# Tuning a minibinder against HypA, swap by swap

The starting design is a 66-residue minibinder modelled along an exposed strand of its target, the hydrogenase maturation factor HypA from Nitrospirota.

Target: MHELYIAQSILDSAVSHCLESGCNRIESVTIQVGLASGVMSEALNFAFDAIKAGTIAETASLITEKVAPECVCKNCAQIFEPTDSFILICPECQSTDVSITKGFELQMLCLEAI

Starting binder: QVLIVRRGNRLRIYAFLPFVRVGGEWVPNDAPPELRAAISEEEVARRRREFERRFREDLEEAEREQ

The two are predicted to dock like this:
């Protein structure tokens, strides 16, 4: 399961950083999940909950920050949020020369520890 | 490097770990180079700058609270 591997990587990093900082309990881990990433935050939460037992994160919450997709028109530099995941047209100049600049993120940011 | 904001007995530890796609799989960007997809260095740098800005803002806020 894709989410299980991602969750394990997050857990390993969180545990390592927590211990390096002199703490022994993780209360939460915060990650950013882009809405265009193809990763379902609910599945990621389920996977994290399944693997955290017996670790210093066993009572931790996985906090997911969703990142809305954002586009930039290469013709007129207009920044916009796409309304359809399959059709990318600049609302200002109707160009199809558009880049998606946000929404693919999958990244750990921080953790809360004691 | 570990970036920390302390609030009382609780630490917020900032640890930037982006994931990248390699052959349809998400892998952490700290994996061995042979396993990482090419993500533009510009994009990684942009995400890191935003991450660092977020840490600095949090640190400033925590300092004002004390």
């Amino acid at each position: 399961m894709h989410e299980l591997y991602i969750a394990q990587s997050i857990l390993d990093s969180a545990v390592s950083h927590c211990l390096e900082s002199g703490c022994n309990r993780i209360e939460s881990v915060t990650i950013q999940v882009g809405l265009a990433s193809g990763v379902m935050s609910e599945a990621l939460n389920f996977a994290f909950d399944a693997i955290k037992a017996g670790t210093i994160a066993e009572t931790a919450s996985l906090i997911t920050e969703k990142v809305a997709p954002e586009c930039v028109c290469k013709n007129c530099a207009q920044i916009f949020e796409p309304t359809d995941s399959f059709i990318l047209i600049c609302p200002e100049c109707q160009s199809t020369d558009v880049s998606i600049t946000k929404g693919f993120e999958l990244q750990m940011l921080c953790l809360e520890a004691i | 490097q570990v970036l920390i904001v302390r609030r009382g007995n609780r630490l917020r530890i900032y640890a930037f770990l982006p994931f990248v796609r390699v052959g349809g799989e998400w892998v952490p960007n700290d994996a061995p180079p042979e396993l990482r997809a090419a993500i533009s260095e510009e994009e990684v740098a942009r995400r890191r700058r935003e991450f660092e800005r977020r840490f600095r803002e949090d640190l400033e806020e925590a300092e004002r609270e004390q």

The binder's second and third strands pair with the target's backbone between Leu106 and Ala113. Binder Phe19 and Trp26 cover a greasy patch around target Ile6 and Leu106, while binder Arg10, Arg12 and Arg54 form salt bridges with target Glu27, Glu112 and Glu65, respectively.

Every structure and binding outcome here is computed, not measured. Each variant makes swaps in the template, the best binder so far, and is compared with it.

## Ala15 to Gly

Q: What happens when this loop residue loses its methyl group?

A: Predicted affinity falls. Alanine rests against target His17 and hydrogen-bonds to the backbone of target Leu109. Glycine keeps neither contact, and binder Leu17 also loses its backbone bond. The added flexibility may loosen the strand pairing.

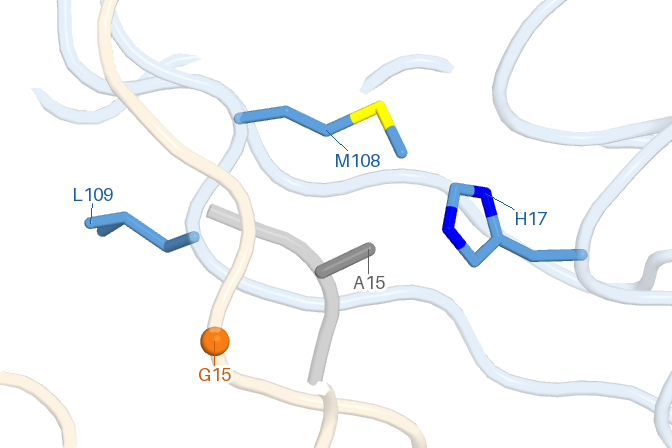
Ala15 to Gly beside target His17, Met108 and Leu109, with the old side chain gray, the new one orange and target residues blue. Each close-up shows one of several predicted models, with close polar atoms joined by dashes; only those that persist from model to model count as bonds in the text.

## Arg21 to Tyr, Arg54 to Leu

Q: How does the binder fare with two fewer arginines?

A: Predicted binding drops sharply, and no reliable complex emerges. Binder Arg21 only grazes target Ser37, but Arg54 has a salt bridge to target Glu65 that leucine cannot make. That loss is a plausible cause, though untested alone.

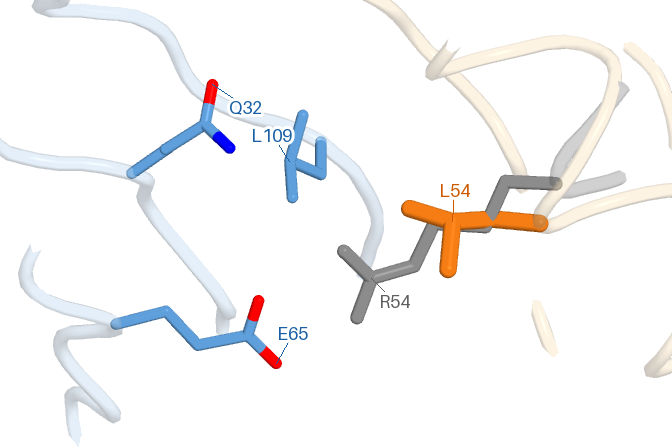
Arg54 to Leu near target Gln32, Glu65 and Leu109.

## Tyr14 to Pro, Ala15 to Gln, Trp26 to Phe

Q: What comes of changing two strands and a loop together?

A: A large predicted loss, with the binder's placement left uncertain. Binder Tyr14 normally touches target Cys110 within the pairing strand. Proline suits strands poorly and may distort this one, but either other swap could contribute.

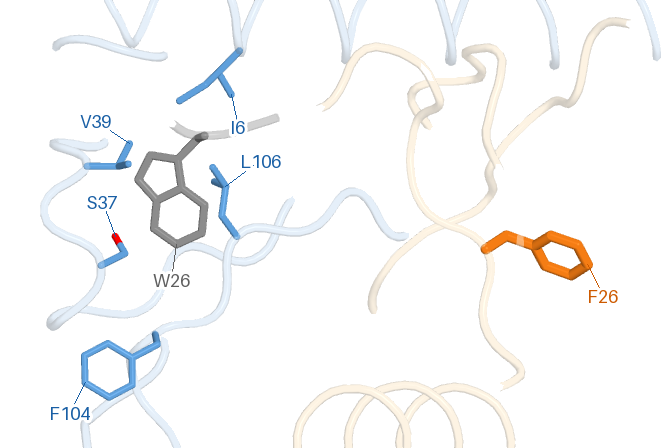
Trp26 to Phe, overlaid on the template's pose, near target Ile6, Ser37, Val39 and Leu106.

## Leu11 to Phe, Trp26 to Asn

Q: What if one side chain grows while another shrinks?

A: Predicted binding is essentially unchanged. Binder Phe11 preserves leucine's contacts with target Cys23 and Ala113. Asn26 keeps target Leu106 but gives up Ile6, Ser37 and Val39. A new hydrogen bond from binder Arg21 to the backbone of target Ser37 may compensate. The template stays.

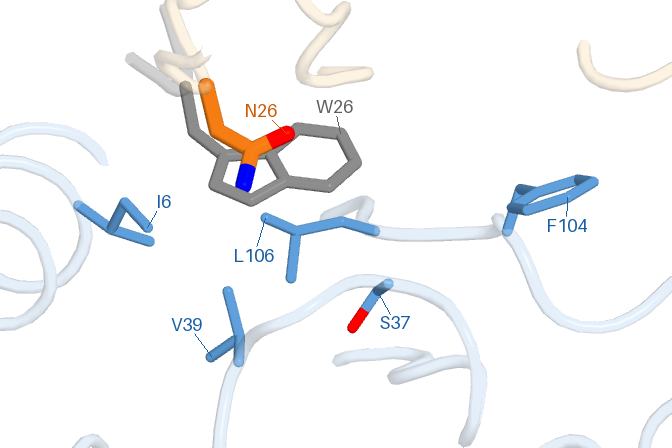
Trp26 to Asn among target Ile6, Ser37, Val39 and Leu106.

## Leu11 to Arg, Ile13 to Lys, Phe51 to Leu

Q: What do two positive charges and a smaller helix residue do?

A: They are predicted to impair binding severely, leaving no dependable pose. Binder Leu11 sits against target Cys23, and Ile13 against target His17, Ser21 and Leu111. Charges probably suit these sheltered spots poorly. The effect of Leu51 cannot be separated out.

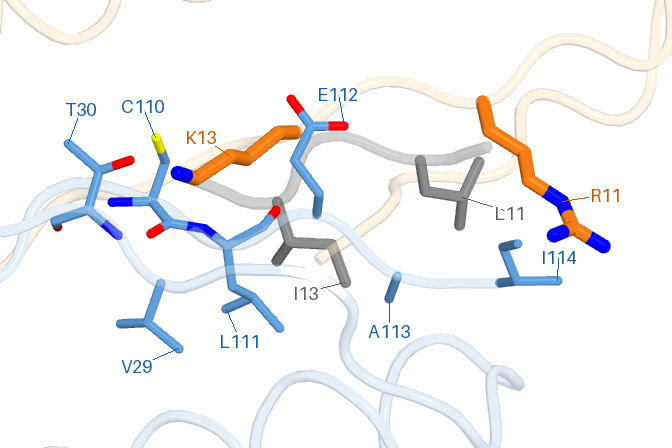
Ile13 to Lys and Leu11 to Arg, overlaid on the template's pose, along target Cys110 to Ile114.

## Pro28 to Leu, Arg46 to Phe, Arg54 to Gln

Q: How do these swaps in the last strand and helix play out?

A: Predicted affinity falls steeply, and the binding position becomes unclear. In the template, these binder residues touch target Tyr5, Thr101 and Glu65, respectively. Removing Arg54 again accompanies a large loss, which suggests, without proving, that its salt bridge matters.

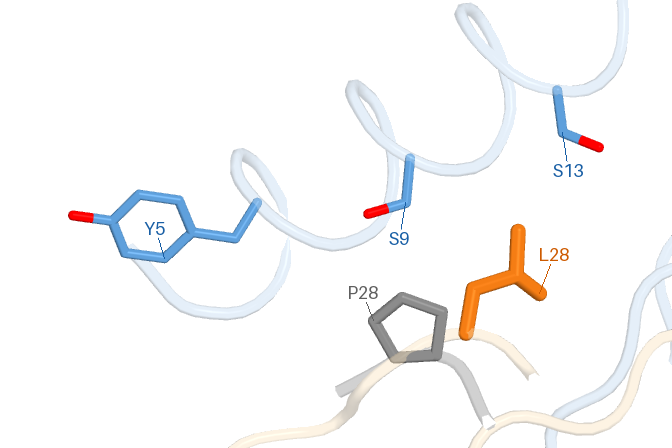
Pro28 to Leu near target Tyr5, Ser9 and Ser13.

## Pro18 to Ala

Q: Does replacing the proline in the third strand make a difference?

A: Predicted affinity holds about level. Either residue only skims target Leu106 and Gln107, so little seems at stake. The template keeps proline.

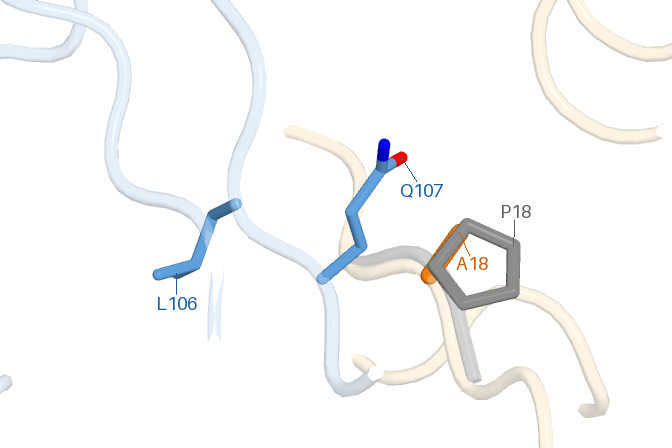
Pro18 to Ala beside target Leu106 and Gln107.

## Phe51 to Met

Q: What does a flexible side chain do in place of this ring?

A: It is predicted to strengthen binding. Methionine still leans on target Leu109, while binder Phe16 now touches target Gln107 and binder Arg47 hydrogen-bonds to it. The more pliable side chain may let its neighbours settle closer. Met51 enters the template.

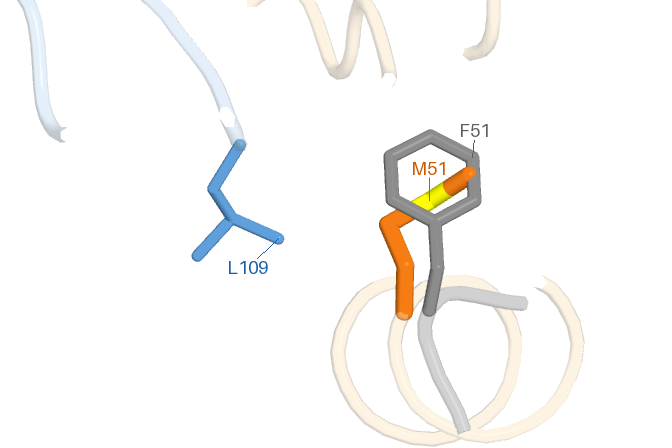
Phe51 to Met beside target Leu109.

## Leu17 to Tyr, Phe19 to Trp, Arg47 to Glu

Q: What follows from larger aromatics and a charge reversal?

A: Predicted binding is reduced. Binder Tyr17 adds contact with target Ser13 and Met108, but Trp19 trades target Ile6 for Gln107. Binder Glu47 also brings a negative charge near target Glu105. Repulsion and a poorer fit could both contribute.

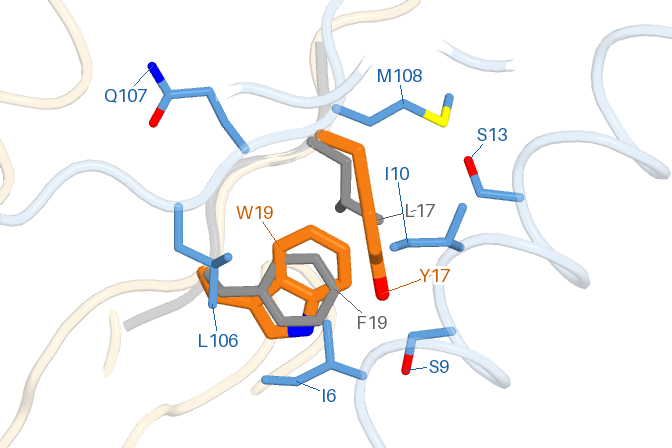
Phe19 to Trp and Leu17 to Tyr near target Ile6, Ser13, Gln107 and Met108.

## Ala15 to Ile, Leu17 to Arg, Pro18 to Asp

Q: How does the interface take these three closely spaced swaps?

A: The result is a predicted loss. Binder Ile15 reaches target Leu111 and Arg17 lies against target Met108, but binder Phe16 and Arg47 lose their links to target Gln107. Extra bulk may shift the loop.

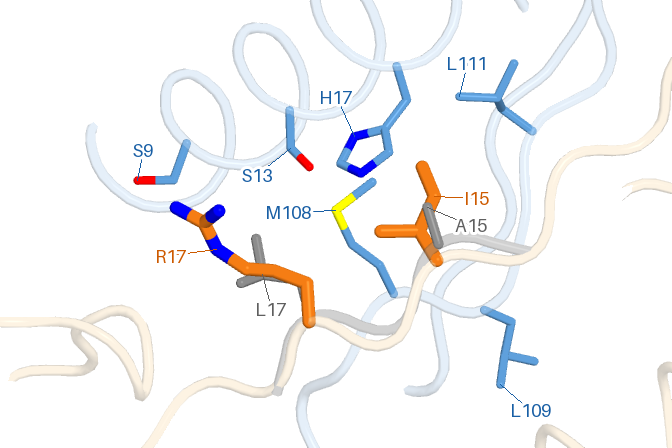
Ala15 to Ile and Leu17 to Arg near target His17, Met108, Leu109 and Leu111.

## Arg10 to Gln, Pro28 to Arg

Q: What if one arginine goes and another appears elsewhere?

A: The pair is predicted to weaken binding. Binder Gln10 replaces the salt bridge to target Glu27 with a hydrogen bond. Arg28 contacts target Tyr5 and Ser9, but such additions may not repay the lost charge pairing.

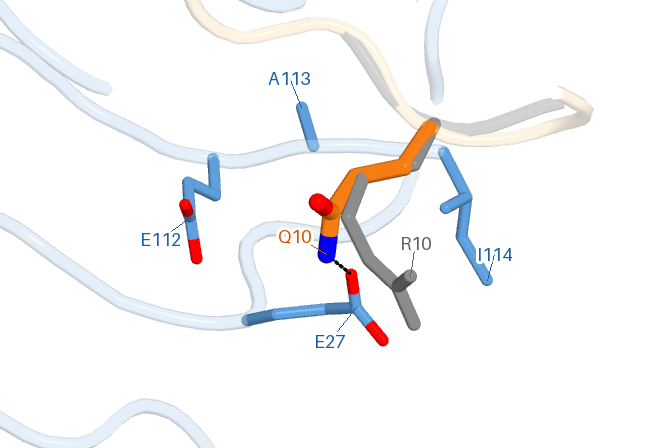
Arg10 to Gln near target Glu27, Glu112 and Ile114.

## Ala15 to Ser, Pro18 to Ala

Q: What does a loop hydroxyl do alongside the proline swap?

A: Predicted affinity rises. Binder Ser15 keeps the backbone bond to target Leu109 and adds a hydrogen bond to target His17. Ala18 remains peripheral and was neutral alone in the earlier template, so the small, polar serine is the likelier source. Both swaps are carried forward.

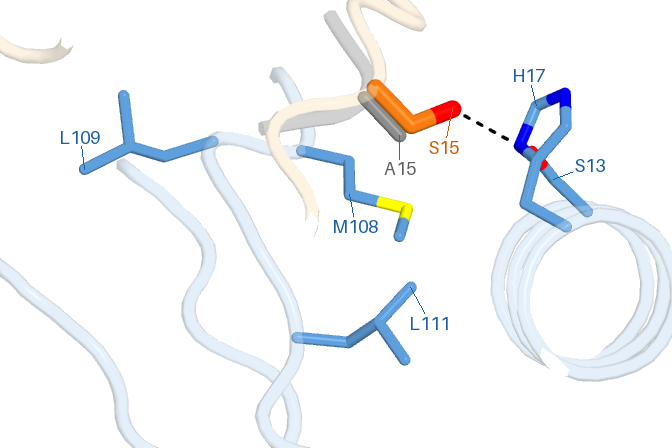
Ala15 to Ser near target Ser13, His17 and Leu109.

## Phe19 to Met, Trp26 to Tyr

Q: What happens when both residues over the greasy patch change?

A: Predicted binding is greatly reduced. Binder Met19 no longer reaches target Ile10, while Tyr26 keeps most of tryptophan's contacts and hydrogen-bonds to the backbone of target Ser37. Since an earlier variant tolerated Asn26, suspicion leans toward losing the Phe19 ring.

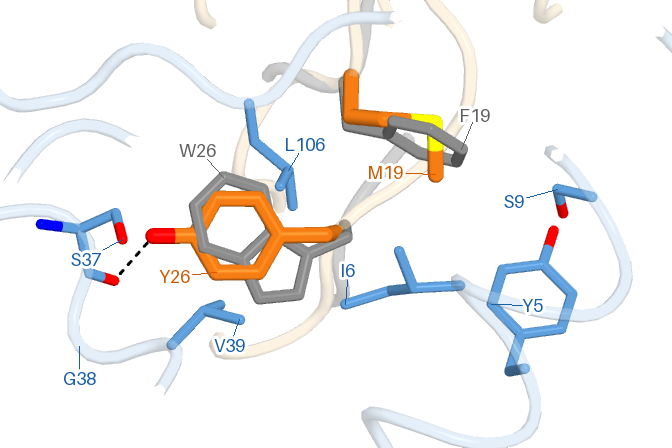
Trp26 to Tyr and Phe19 to Met near target Ile6, Ser9, Ser37 and Leu106.

## Ser15 to Val, Leu17 to Tyr, Trp26 to Ile

Q: How do two branched side chains and a tyrosine fare?

A: They bring a large predicted loss. Binder Val15 cannot make serine's hydrogen bond to target His17, Tyr17 shifts from target Ile10 toward Ser13 and Met108, and Ile26 falls short of target Ser37 and Val39. No single swap can be blamed.

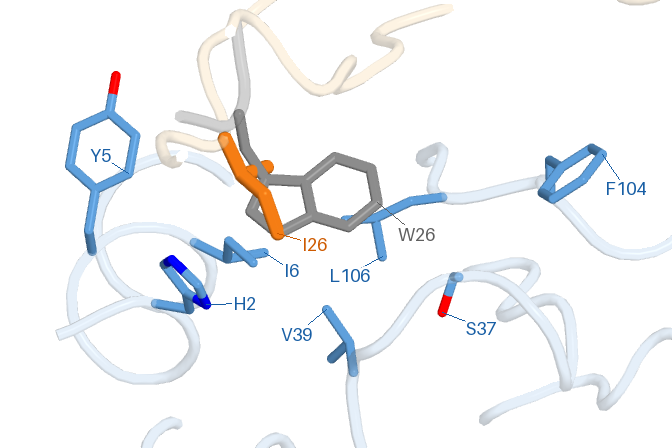
Trp26 to Ile among target Ile6, Ser37, Val39 and Leu106.

## Tyr14 to Trp, Val20 to Met, Asn29 to Ser

Q: What comes of a wider ring and two swaps off the interface?

A: Predicted binding is improved. Binder Trp14 covers target Leu109 and Cys110, as tyrosine did, and binder Phe16 regains target Gln107. Met20 and Ser29 make no lasting target contact. The broader ring may help, but the contacts do not settle the cause. All three join the template.

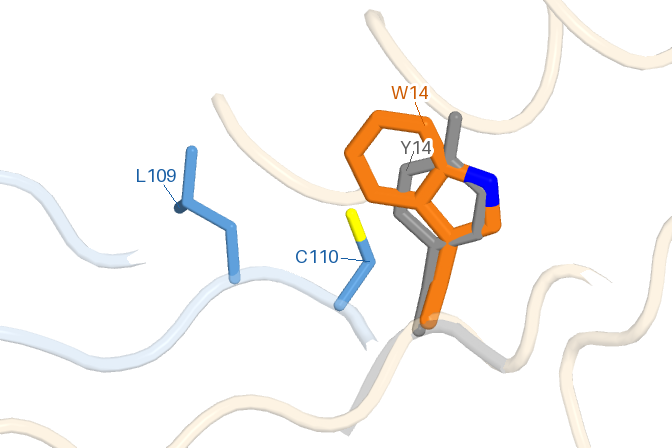
Tyr14 to Trp over target Leu109 and Cys110.

## Arg10 to Asn, Ile13 to Trp, Phe19 to Tyr

Q: What if three contact residues on the pairing strands change?

A: Predicted affinity plunges, and the model finds no convincing placement. Binder Asn10 cannot form the salt bridge to target Glu27, Trp13 may crowd target His17 and Ser21, and Tyr19 would bring a hydroxyl into greasy surroundings. Any could be responsible.

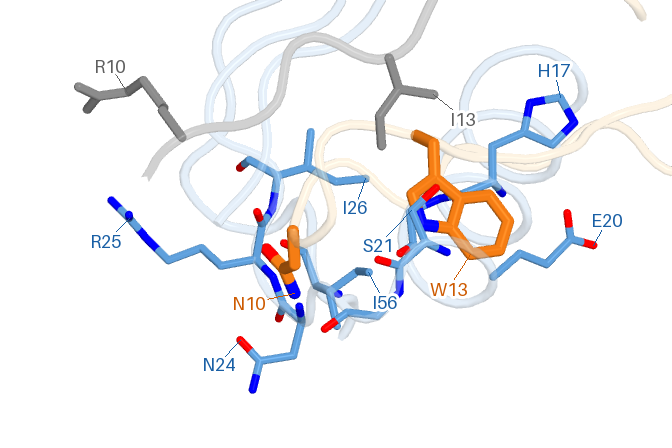
Ile13 to Trp and Arg10 to Asn, overlaid on the template's pose, near target His17, Ser21 and Arg25.

## Ile4 to Gln, Trp14 to Ala, Gly24 to Ser

Q: How does trimming a ring while adding polar groups work out?

A: It is predicted to impair binding. Binder Gln4 gains a hydrogen bond to target Ser21, and Ser24 keeps glycine's backbone bond to target His2. Ala14, however, leaves target Leu109 and Cys110 nearly untouched, suggesting that the ring's coverage is useful.

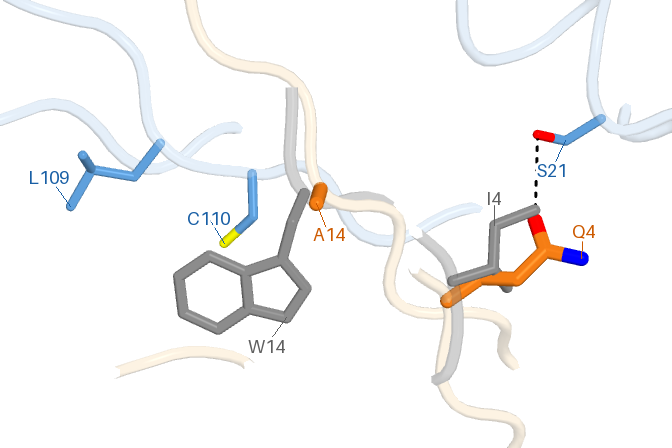
Trp14 to Ala and Ile4 to Gln near target Ser21, Leu109 and Cys110.

## Leu17 to Glu, Phe19 to Leu, Arg47 to Gln

Q: What do an acid, a leucine and an amide do here?

A: Predicted binding weakens greatly. Binder Glu17 hydrogen-bonds to target Ser13 and His17, but Leu19 leaves target Ile6 and Ser9 for Ile31, Gln107 and Met108. Binder Gln47 loses the hydrogen bond to target Gln107. The new polar contacts apparently cannot offset these changes.

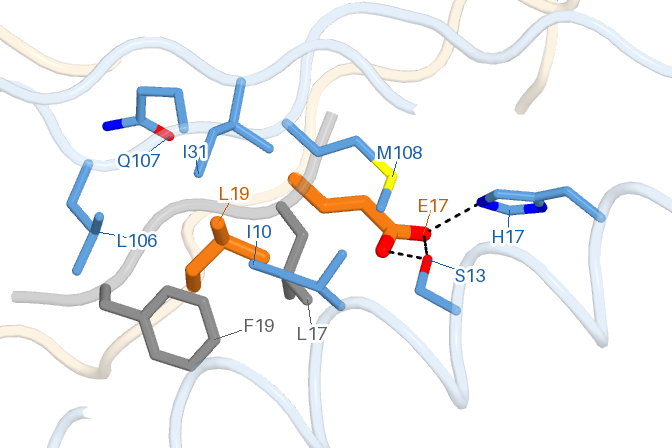
Phe19 to Leu and Leu17 to Glu near target Ile10, Ser13, His17 and Leu106.

## What this target wants

The best design carries Tyr14 to Trp, Ala15 to Ser, Pro18 to Ala, Val20 to Met, Asn29 to Ser and Phe51 to Met. Its modelled interface is confident, and its predicted binding is far stronger than the starting design's.

Final binder: QVLIVRRGNRLRIWSFLAFMRVGGEWVPSDAPPELRAAISEEEVARRRREMERRFREDLEEAEREQ

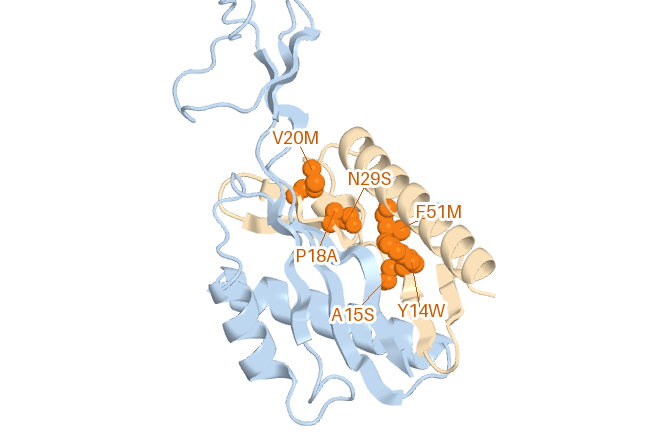
The final complex, with the target pale blue, the binder pale orange and side chains that differ from the start as orange spheres.

The predictions favor unbroken backbone pairing with target Leu106 to Ala113, through binder positions 11, 13, 15, 17 and 19. They favor hydrophobic residues at 11 and 13, a broad aromatic at 14, a small serine at 15 facing target His17, and flexible methionine at 51 against target Leu109. Binder Leu17 and Phe19 look worth keeping: every variant replacing either fares worse, though always with other swaps. Position 18 accepts proline or alanine, and the evidence for needing Trp26 is mixed.

Around this core, the predictions favor binder arginines at 10, 12, 47 and 54, near the target's glutamates, although Arg12 is never varied. They argue against glycine or bulk at 15, proline at 14, charges at 11 and 13, and an acid near target Glu105, with most of these cautions inferred from combined swaps.